The starting design was a 73-residue minibinder directed against the UPF0102 protein OZSIB_0600, from a bacterium of the candidate phyla. All structures and binding effects described here were computed, and none of the binders was made or assayed.

Target sequence: MTKTRQSLGRRGEELAAALLEGKGMVILGRNVRTRYGELDLVARDGDTVVFVEVRSRTQTAHGDPLETVSRAKQGRVTRMARWYLAAHHLPADTYCRFDVVGVVFAPGCPPQVTHVVNAFWA

Starting design: MRERKEALGNAVIRLARKRGLSASEHLELSFYVPDAVERDPSILSEENFRSPEAVDRLVEGLIEAYLEAKRRQ

A model of the two together, with the target as the first chain:
């Protein structure tokens, strides 16, 4: 149990997973490590495999958790998607996409959880 | 604009599958669409999102542009 090291990040990932499940998605994996990088969550939305990055922050932190994904990261995500399909014996023609979930914690408020589909441009 | 970007992204997935694009082509298209919007922000204009049919026409046009660009490379 990695309580102290990932307290805020773990809470954010749990909230993200719950939001995605509430939308009818199925969580396939958490904290998935690939040779090309790490994936916070992997989910299924119908026939589409969804790679999810979870970004958590407090209200006092700078930066918008929904900032766009760089082009360099887009290439890495493509390689991770191909690796994931092969490693889990999924058809090579399985559709994949990349989403971001932003989680903002503020004192005295419920966490704000925002899901951005196809976050390569958001 | 987040709502329009989400609608666009959802329609891209649905129409790419309907058109029979490969998973690799769909992923390439998902990068192509934001680049297209950056070059022409009017893609996200209200007119293109007035109805499901308008969104579908927009996305079909984007798929065609992507396929055309791919053939030239």

The binder met the target through its first two helices and the loop between them. In helix 1, Lys5 and Leu8 lay against target Trp121, Gly9 made a backbone hydrogen bond with target Asn118, and Ile13 rested on target Arg97. Binder Ala16, Arg17, Leu21, Ala23 and His26 gathered around target Tyr95. In helix 2, Leu27 and Phe31 faced the target helix bearing Gln74 and Thr78, while Phe31, Pro34 and Val37 covered the target's aromatic pair, Phe120 and Trp121. Binder Asp35 formed a salt bridge with target Arg71.

Each variant was built on and compared with the best design at that point, termed the reference.

## Variant 1: R17K/S30H/D35Q

R17K/S30H/D35Q underperformed the starting design in silico. Binder Arg17 had hydrogen-bonded to target Thr48 and Tyr95, Ser30 had grazed target Asn118 and Phe120, and Asp35 had paired with target Arg71. The variant could not be placed reliably on the target, so its contacts were unknown. Removing the charge at position 35 may have contributed, but the substitutions could not be separated.

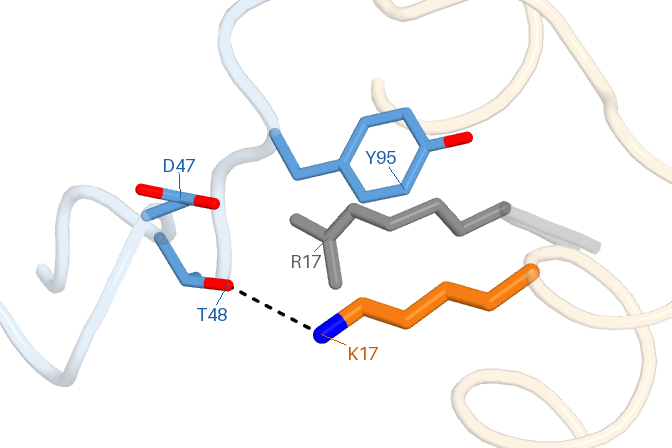
R17K is shown with target Asp47, Thr48 and Tyr95, with the old side chain in gray, the new one in orange and target residues in blue. Dashes in these pictures mark polar contacts in a single prediction; only those that persist from model to model count as bonds in the text.

## Variant 2: K5A/S30N/F31E

Predicted binding was improved by K5A/S30N/F31E, and this variant became the reference. In helix 1, Ala5 kept the contact with target Trp121 and added Ala122. In helix 2, Asn30 reached target Phe98, while Glu31 lay against target Thr78 instead of Gln74 and Phe120. The backbone hydrogen bond to target Asn118 passed from binder Gly9 to Glu6, and binder Asn10 also bonded to that residue. No single substitution could be credited.

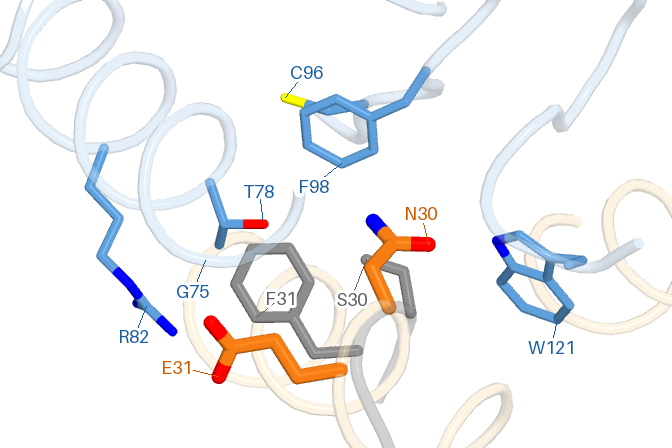
F31E and S30N are shown near target Thr78, Phe98 and Trp121, with the old binder laid onto the new pose.

## Variant 3: L8R

L8R scored below the reference. Leu8, in helix 1, had rested against target Trp121, whereas arginine only brushed Trp121 and Ala122. Binder Arg2, Ala5 and Glu6 also lost target contacts, although some contacts of the starting design returned. A compact hydrophobic side chain probably suited this aromatic surface better than a long, charged one.

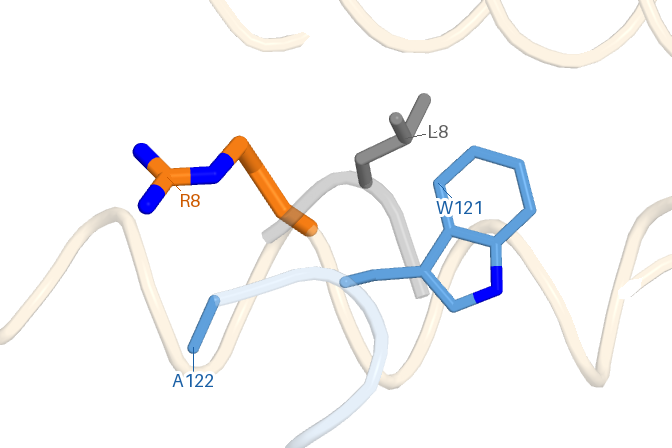
L8R is shown with target Trp121 and Ala122, with the old binder laid onto the new pose.

## Variant 4: E6I

E6I outperformed the reference by a wide margin in silico and was carried forward. Glu6 had touched target Val117 and made a backbone hydrogen bond with Asn118. Ile6 instead settled against Val116, in a target strand, and the binder changed its seating. Binder Gly9 regained its bond to target Asn118, Val12 met Phe120, and Ile13 met Asn118, while a few contacts, including the Asn10 hydrogen bond, disappeared. Replacing a carboxylate with a branched hydrocarbon beside a valine plausibly let helix 1 fit more favorably.

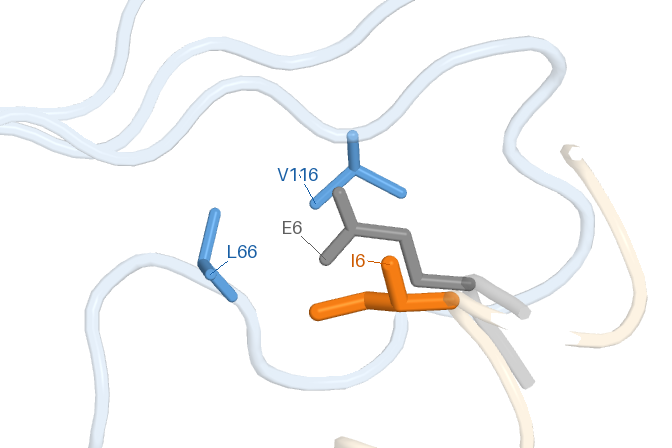
E6I is shown with target Leu66 and Val116, with the old binder laid onto the new pose.

## Variant 5: P34I

P34I was predicted to impair binding. Pro34, in helix 2, had touched both target Phe120 and Trp121. Isoleucine retained only Phe120, and binder Ala5 lost Trp121 as well. Proline often stacks well against aromatic rings, and its compact shape may have fitted here in a way that a branched side chain could not.

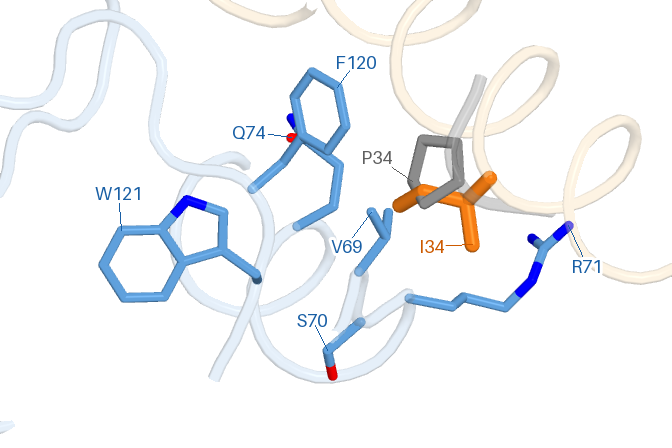
P34I is shown with target residues including Arg71, Gln74, Phe120 and Trp121.

## Variant 6: L27Q

With L27Q, the design ranked worse. Leu27, in helix 2, had lain against Thr78 and Ala81 of the target helix. Glutamine gave up both contacts and hydrogen-bonded to the backbone of target Cys96. In this reference, the new polar bond apparently did not make up for the lost nonpolar packing.

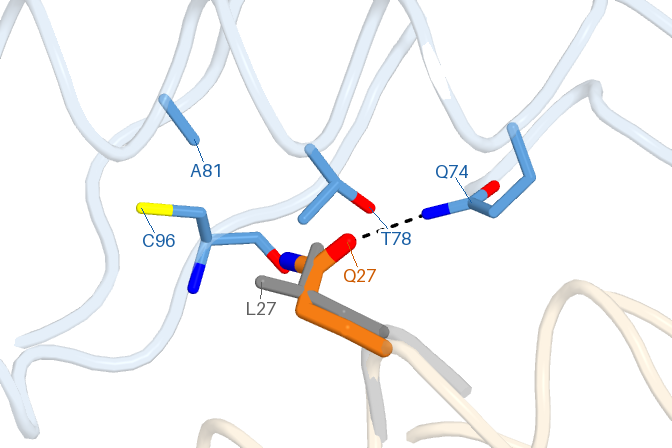
L27Q is shown with target Gln74, Thr78, Ala81 and Cys96.

## Variant 7: L8K/L21Y/E31K

L8K/L21Y/E31K scored far below the reference, and no trustworthy binding mode was obtained. Binder Leu8 had covered target Phe120 and Trp121, loop residue Leu21 had made a backbone hydrogen bond with target Tyr95, and Glu31 had touched target Gln74 and bonded to Thr78. A positive charge at position 8 had already fared poorly, and lysine at 31 could not accept a hydrogen bond. Either might have mattered, as might the bulkier loop residue.

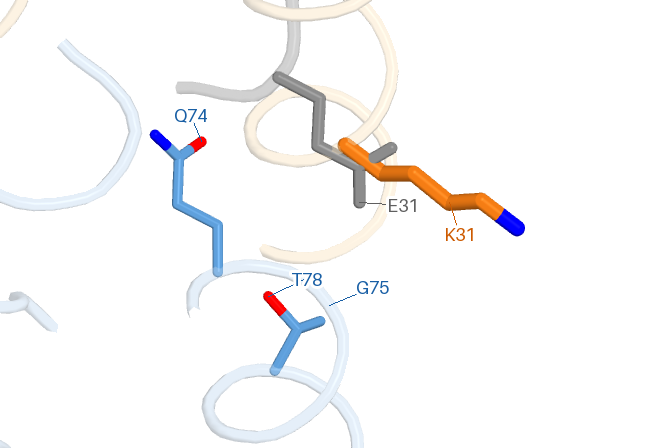
E31K is shown with target Gln74, Gly75 and Thr78.

## Variant 8: R2D

Predicted binding was sharply reduced by R2D. Arg2, at the start of helix 1, had lain against target Leu66. Aspartate lost that contact and brought a negative charge near target Asp64, so repulsion was a likely cause. Farther away, binder Glu31 lost its contact with target Gln74.

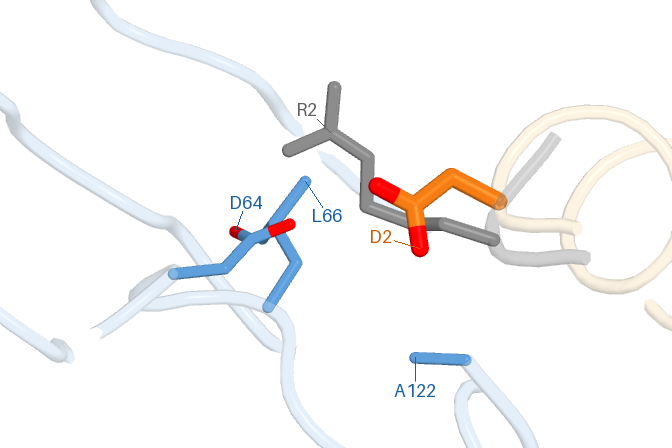
R2D is shown with target Asp64, Leu66 and Ala122.

## Variant 9: E31S

E31S ranked far worse than the reference. Glu31 had reached from helix 2 to touch target Gln74 and hydrogen-bond to Thr78, but serine made no lasting contact with the target. Binder Val12 also lost target Phe120, Ile13 lost Tyr95, and His26 lost its bond to the Cys96 backbone. Serine was probably too short to span the gap, and the scattered losses suggested that the glutamate helped steady the wider interface.

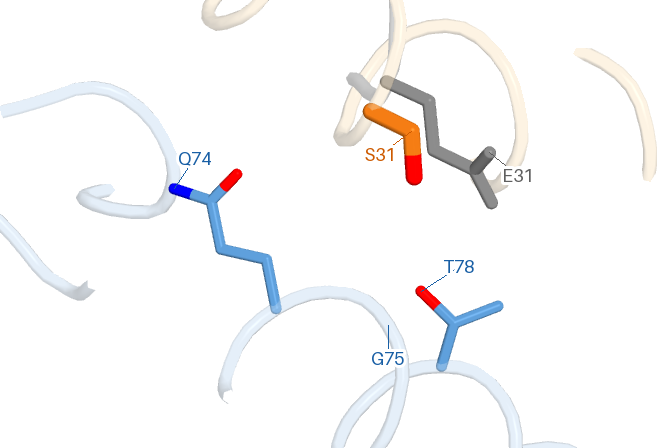
E31S is shown with target Gln74, Gly75 and Thr78.

## Variant 10: A5F

A5F left predicted binding essentially unchanged, and the reference was kept. Ala5, in helix 1, had touched target Trp121, whereas phenylalanine only skimmed target Ala122. A salt bridge appeared elsewhere, between binder Glu38 and target Arg71. The larger ring evidently found no useful packing at this edge of the interface.

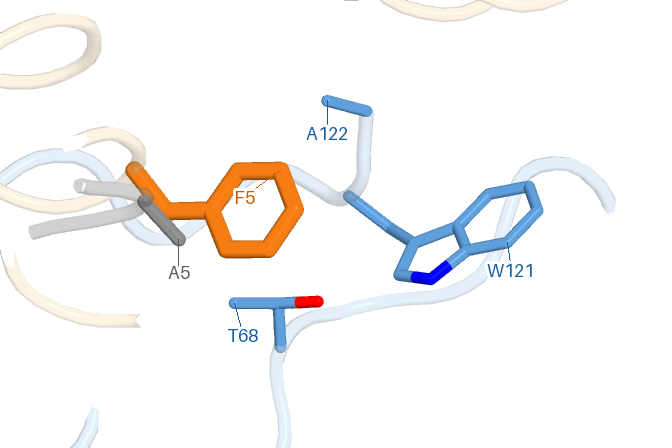
A5F is shown with target Thr68, Trp121 and Ala122.

## Variant 11: R17K

On its own, R17K scored about level with the reference and was not retained. Like arginine, lysine at this helix 1 position formed a salt bridge with target Asp47, hydrogen-bonded to Thr48 and lay against Tyr95. Either long, positive side chain appeared to serve. This pointed toward S30H or D35Q as the source of the decline in variant 1, although the background differed.

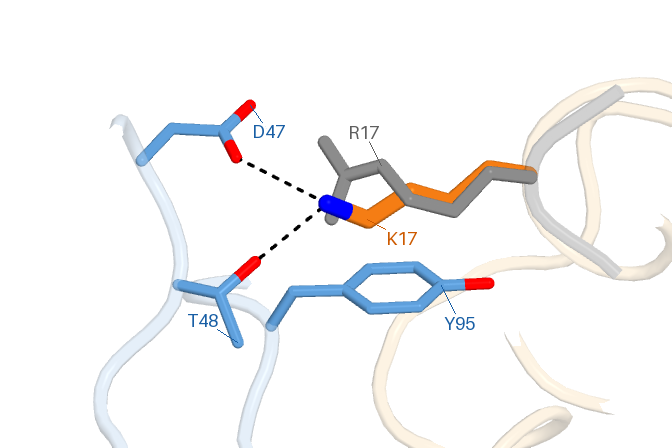
R17K is shown with target Asp47, Thr48 and Tyr95.

## Variant 12: I13Y

I13Y was predicted to improve binding and became the reference. Ile13, in helix 1, had contacted target Tyr95, Arg97 and Asn118. Tyrosine preserved these contacts, extended to Thr48, and hydrogen-bonded to both Thr48 and Arg97. Its ring probably maintained the packing while its hydroxyl engaged polar groups that isoleucine could not. Elsewhere, binder Glu38 gained a salt bridge with target Arg71, and Glu31 lost contact with Gln74.

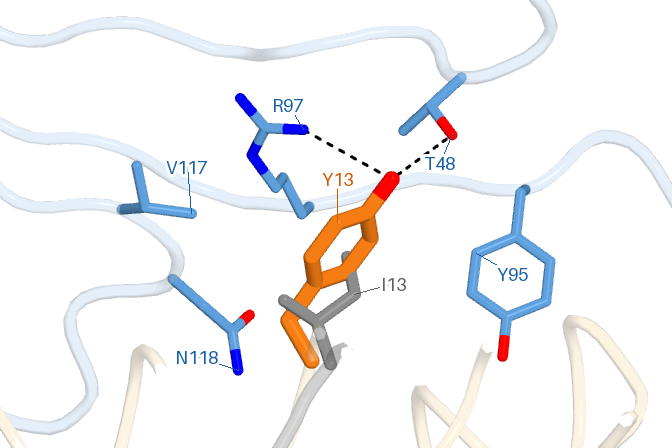
I13Y is shown with target Thr48, Tyr95, Arg97, Val117 and Asn118.

## Variant 13: R2I/L8Y/N30S

R2I/L8Y/N30S underperformed in silico. Binder Arg2 had by then formed a salt bridge with target Asp64, which isoleucine exchanged for contact with Leu66. Tyr8 lay against target Trp121, whereas Leu8 had touched Phe120. Ser30 reproduced the interactions of Asn30 with target Asn118 and Phe120. Binder Val12, Val33 and Val37 lost their contacts with the aromatic pair, although Leu27 gained one. The missing salt bridge and the disturbed packing were both plausible causes.

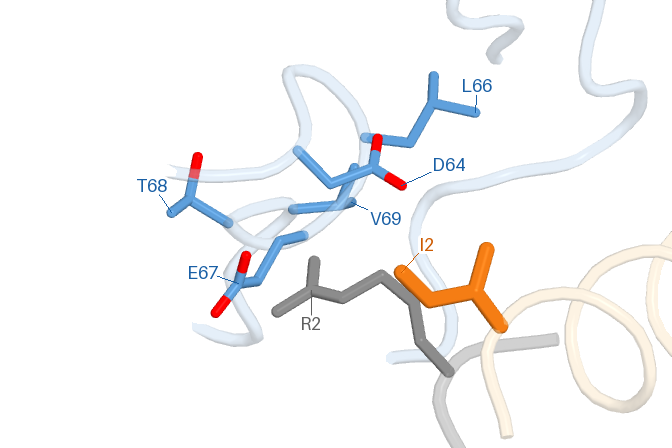
R2I is shown with target Asp64, Leu66, Glu67, Thr68 and Val69.

## Variant 14: L27Q

In this background, L27Q ranked about the same as the reference and was not adopted. Binder Leu27 now only grazed target Thr78 and Cys96, and glutamine only grazed Thr78. The contrast with variant 6 suggested that leucine mattered when it sat firmly against the target helix, and that here there was little packing left to lose.

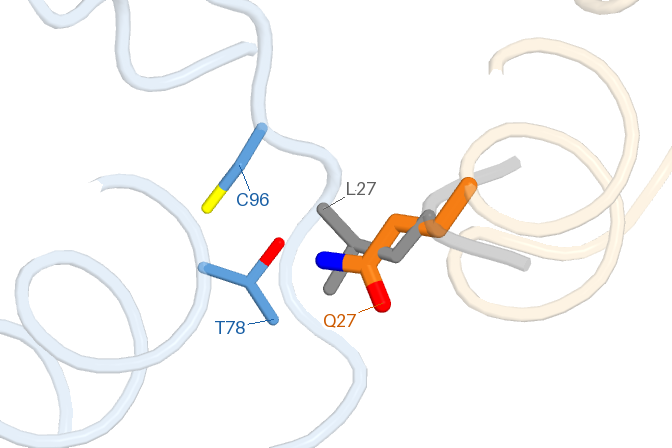
L27Q is shown with target Thr78 and Cys96.

## Variant 15: R2K

Predicted binding was largely unchanged by R2K, and the reference stood. Lysine kept the contact and salt bridge that binder Arg2 had made with target Asp64, although binder Val37 lost target Trp121. Together with the aspartate and isoleucine variants, this suggested that positive charge at position 2 counted for more than the particular side chain carrying it.

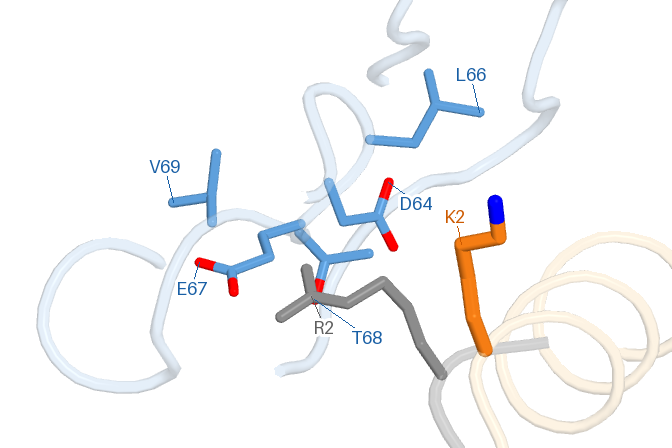
R2K is shown with target Asp64, Leu66, Glu67, Thr68 and Val69.

## Variant 16: A23P

A23P scored on a par with the reference and was not carried forward. Ala23 had touched Asp93 and Tyr95 in a target loop, and proline kept both and added Thr94. Proline is often tolerated at the start of a helix, as here in helix 2, but the added contact brought no evident gain.

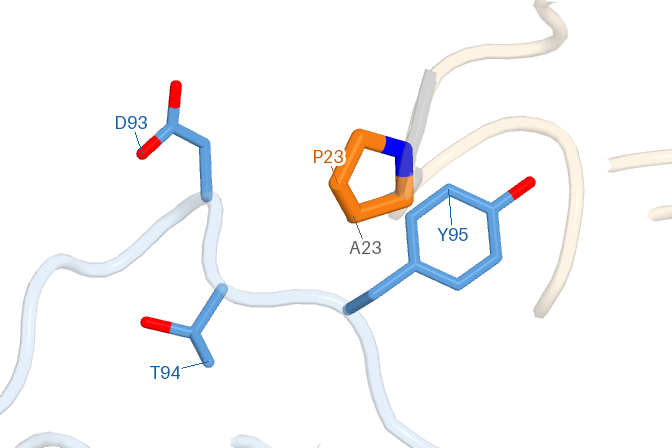
A23P is shown with target Asp93, Thr94 and Tyr95.

## Final design and target preferences

The best design overall was variant 12, which carried K5A/E6I/I13Y/S30N/F31E. It ranked far better than the starting design, and its interface was predicted with confidence.

Final design: MRERAIALGNAVYRLARKRGLSASEHLELNEYVPDAVERDPSILSEENFRSPEAVDRLVEGLIEAYLEAKRRQ

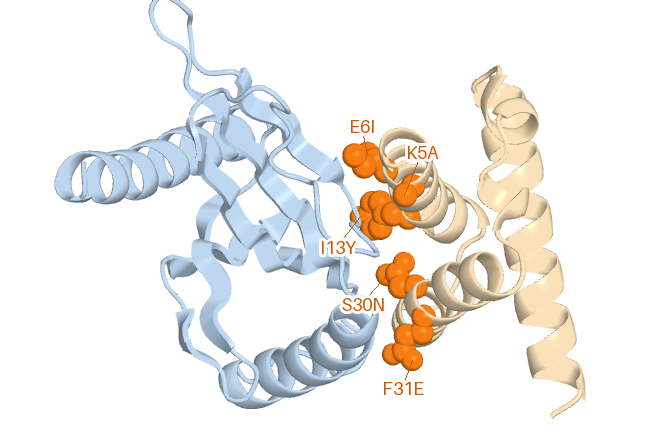
The whole final complex is shown with the target in pale blue, the binder in pale orange and the side chains that differ from the start as orange spheres.

The predictions favored a hydrophobic center bordered by well-matched polar groups. Binder Ile6 against target Val116 gave the largest gain from a single substitution. Binder Ala5, Leu8, Val12, Val33, Pro34 and Val37 covered target Phe120 and Trp121, where compact nonpolar residues appeared to suit. Tyrosine at position 13 combined packing with hydrogen bonds to target Thr48 and Arg97. Binder Leu21, Ala23 and His26 surrounded target Tyr95, and Gly9 and Asn30 bonded to target Asn118, although most of these were never varied alone.

Around this center, the predictions favored arginine or lysine at binder positions 2 and 17, facing target Asp64 and Asp47, and glutamate at 31, long enough to reach target Thr78. Binder Asp35 and Glu38 complemented target Arg71, but their individual contributions were not established. Binder positions 5 and 23 tolerated the replacements tried, as did 27 once it lay only loosely against the target. The changes to avoid, according to the predictions, were a negative charge at position 2, a positive charge at 8, a short side chain at 31 and isoleucine in place of Pro34.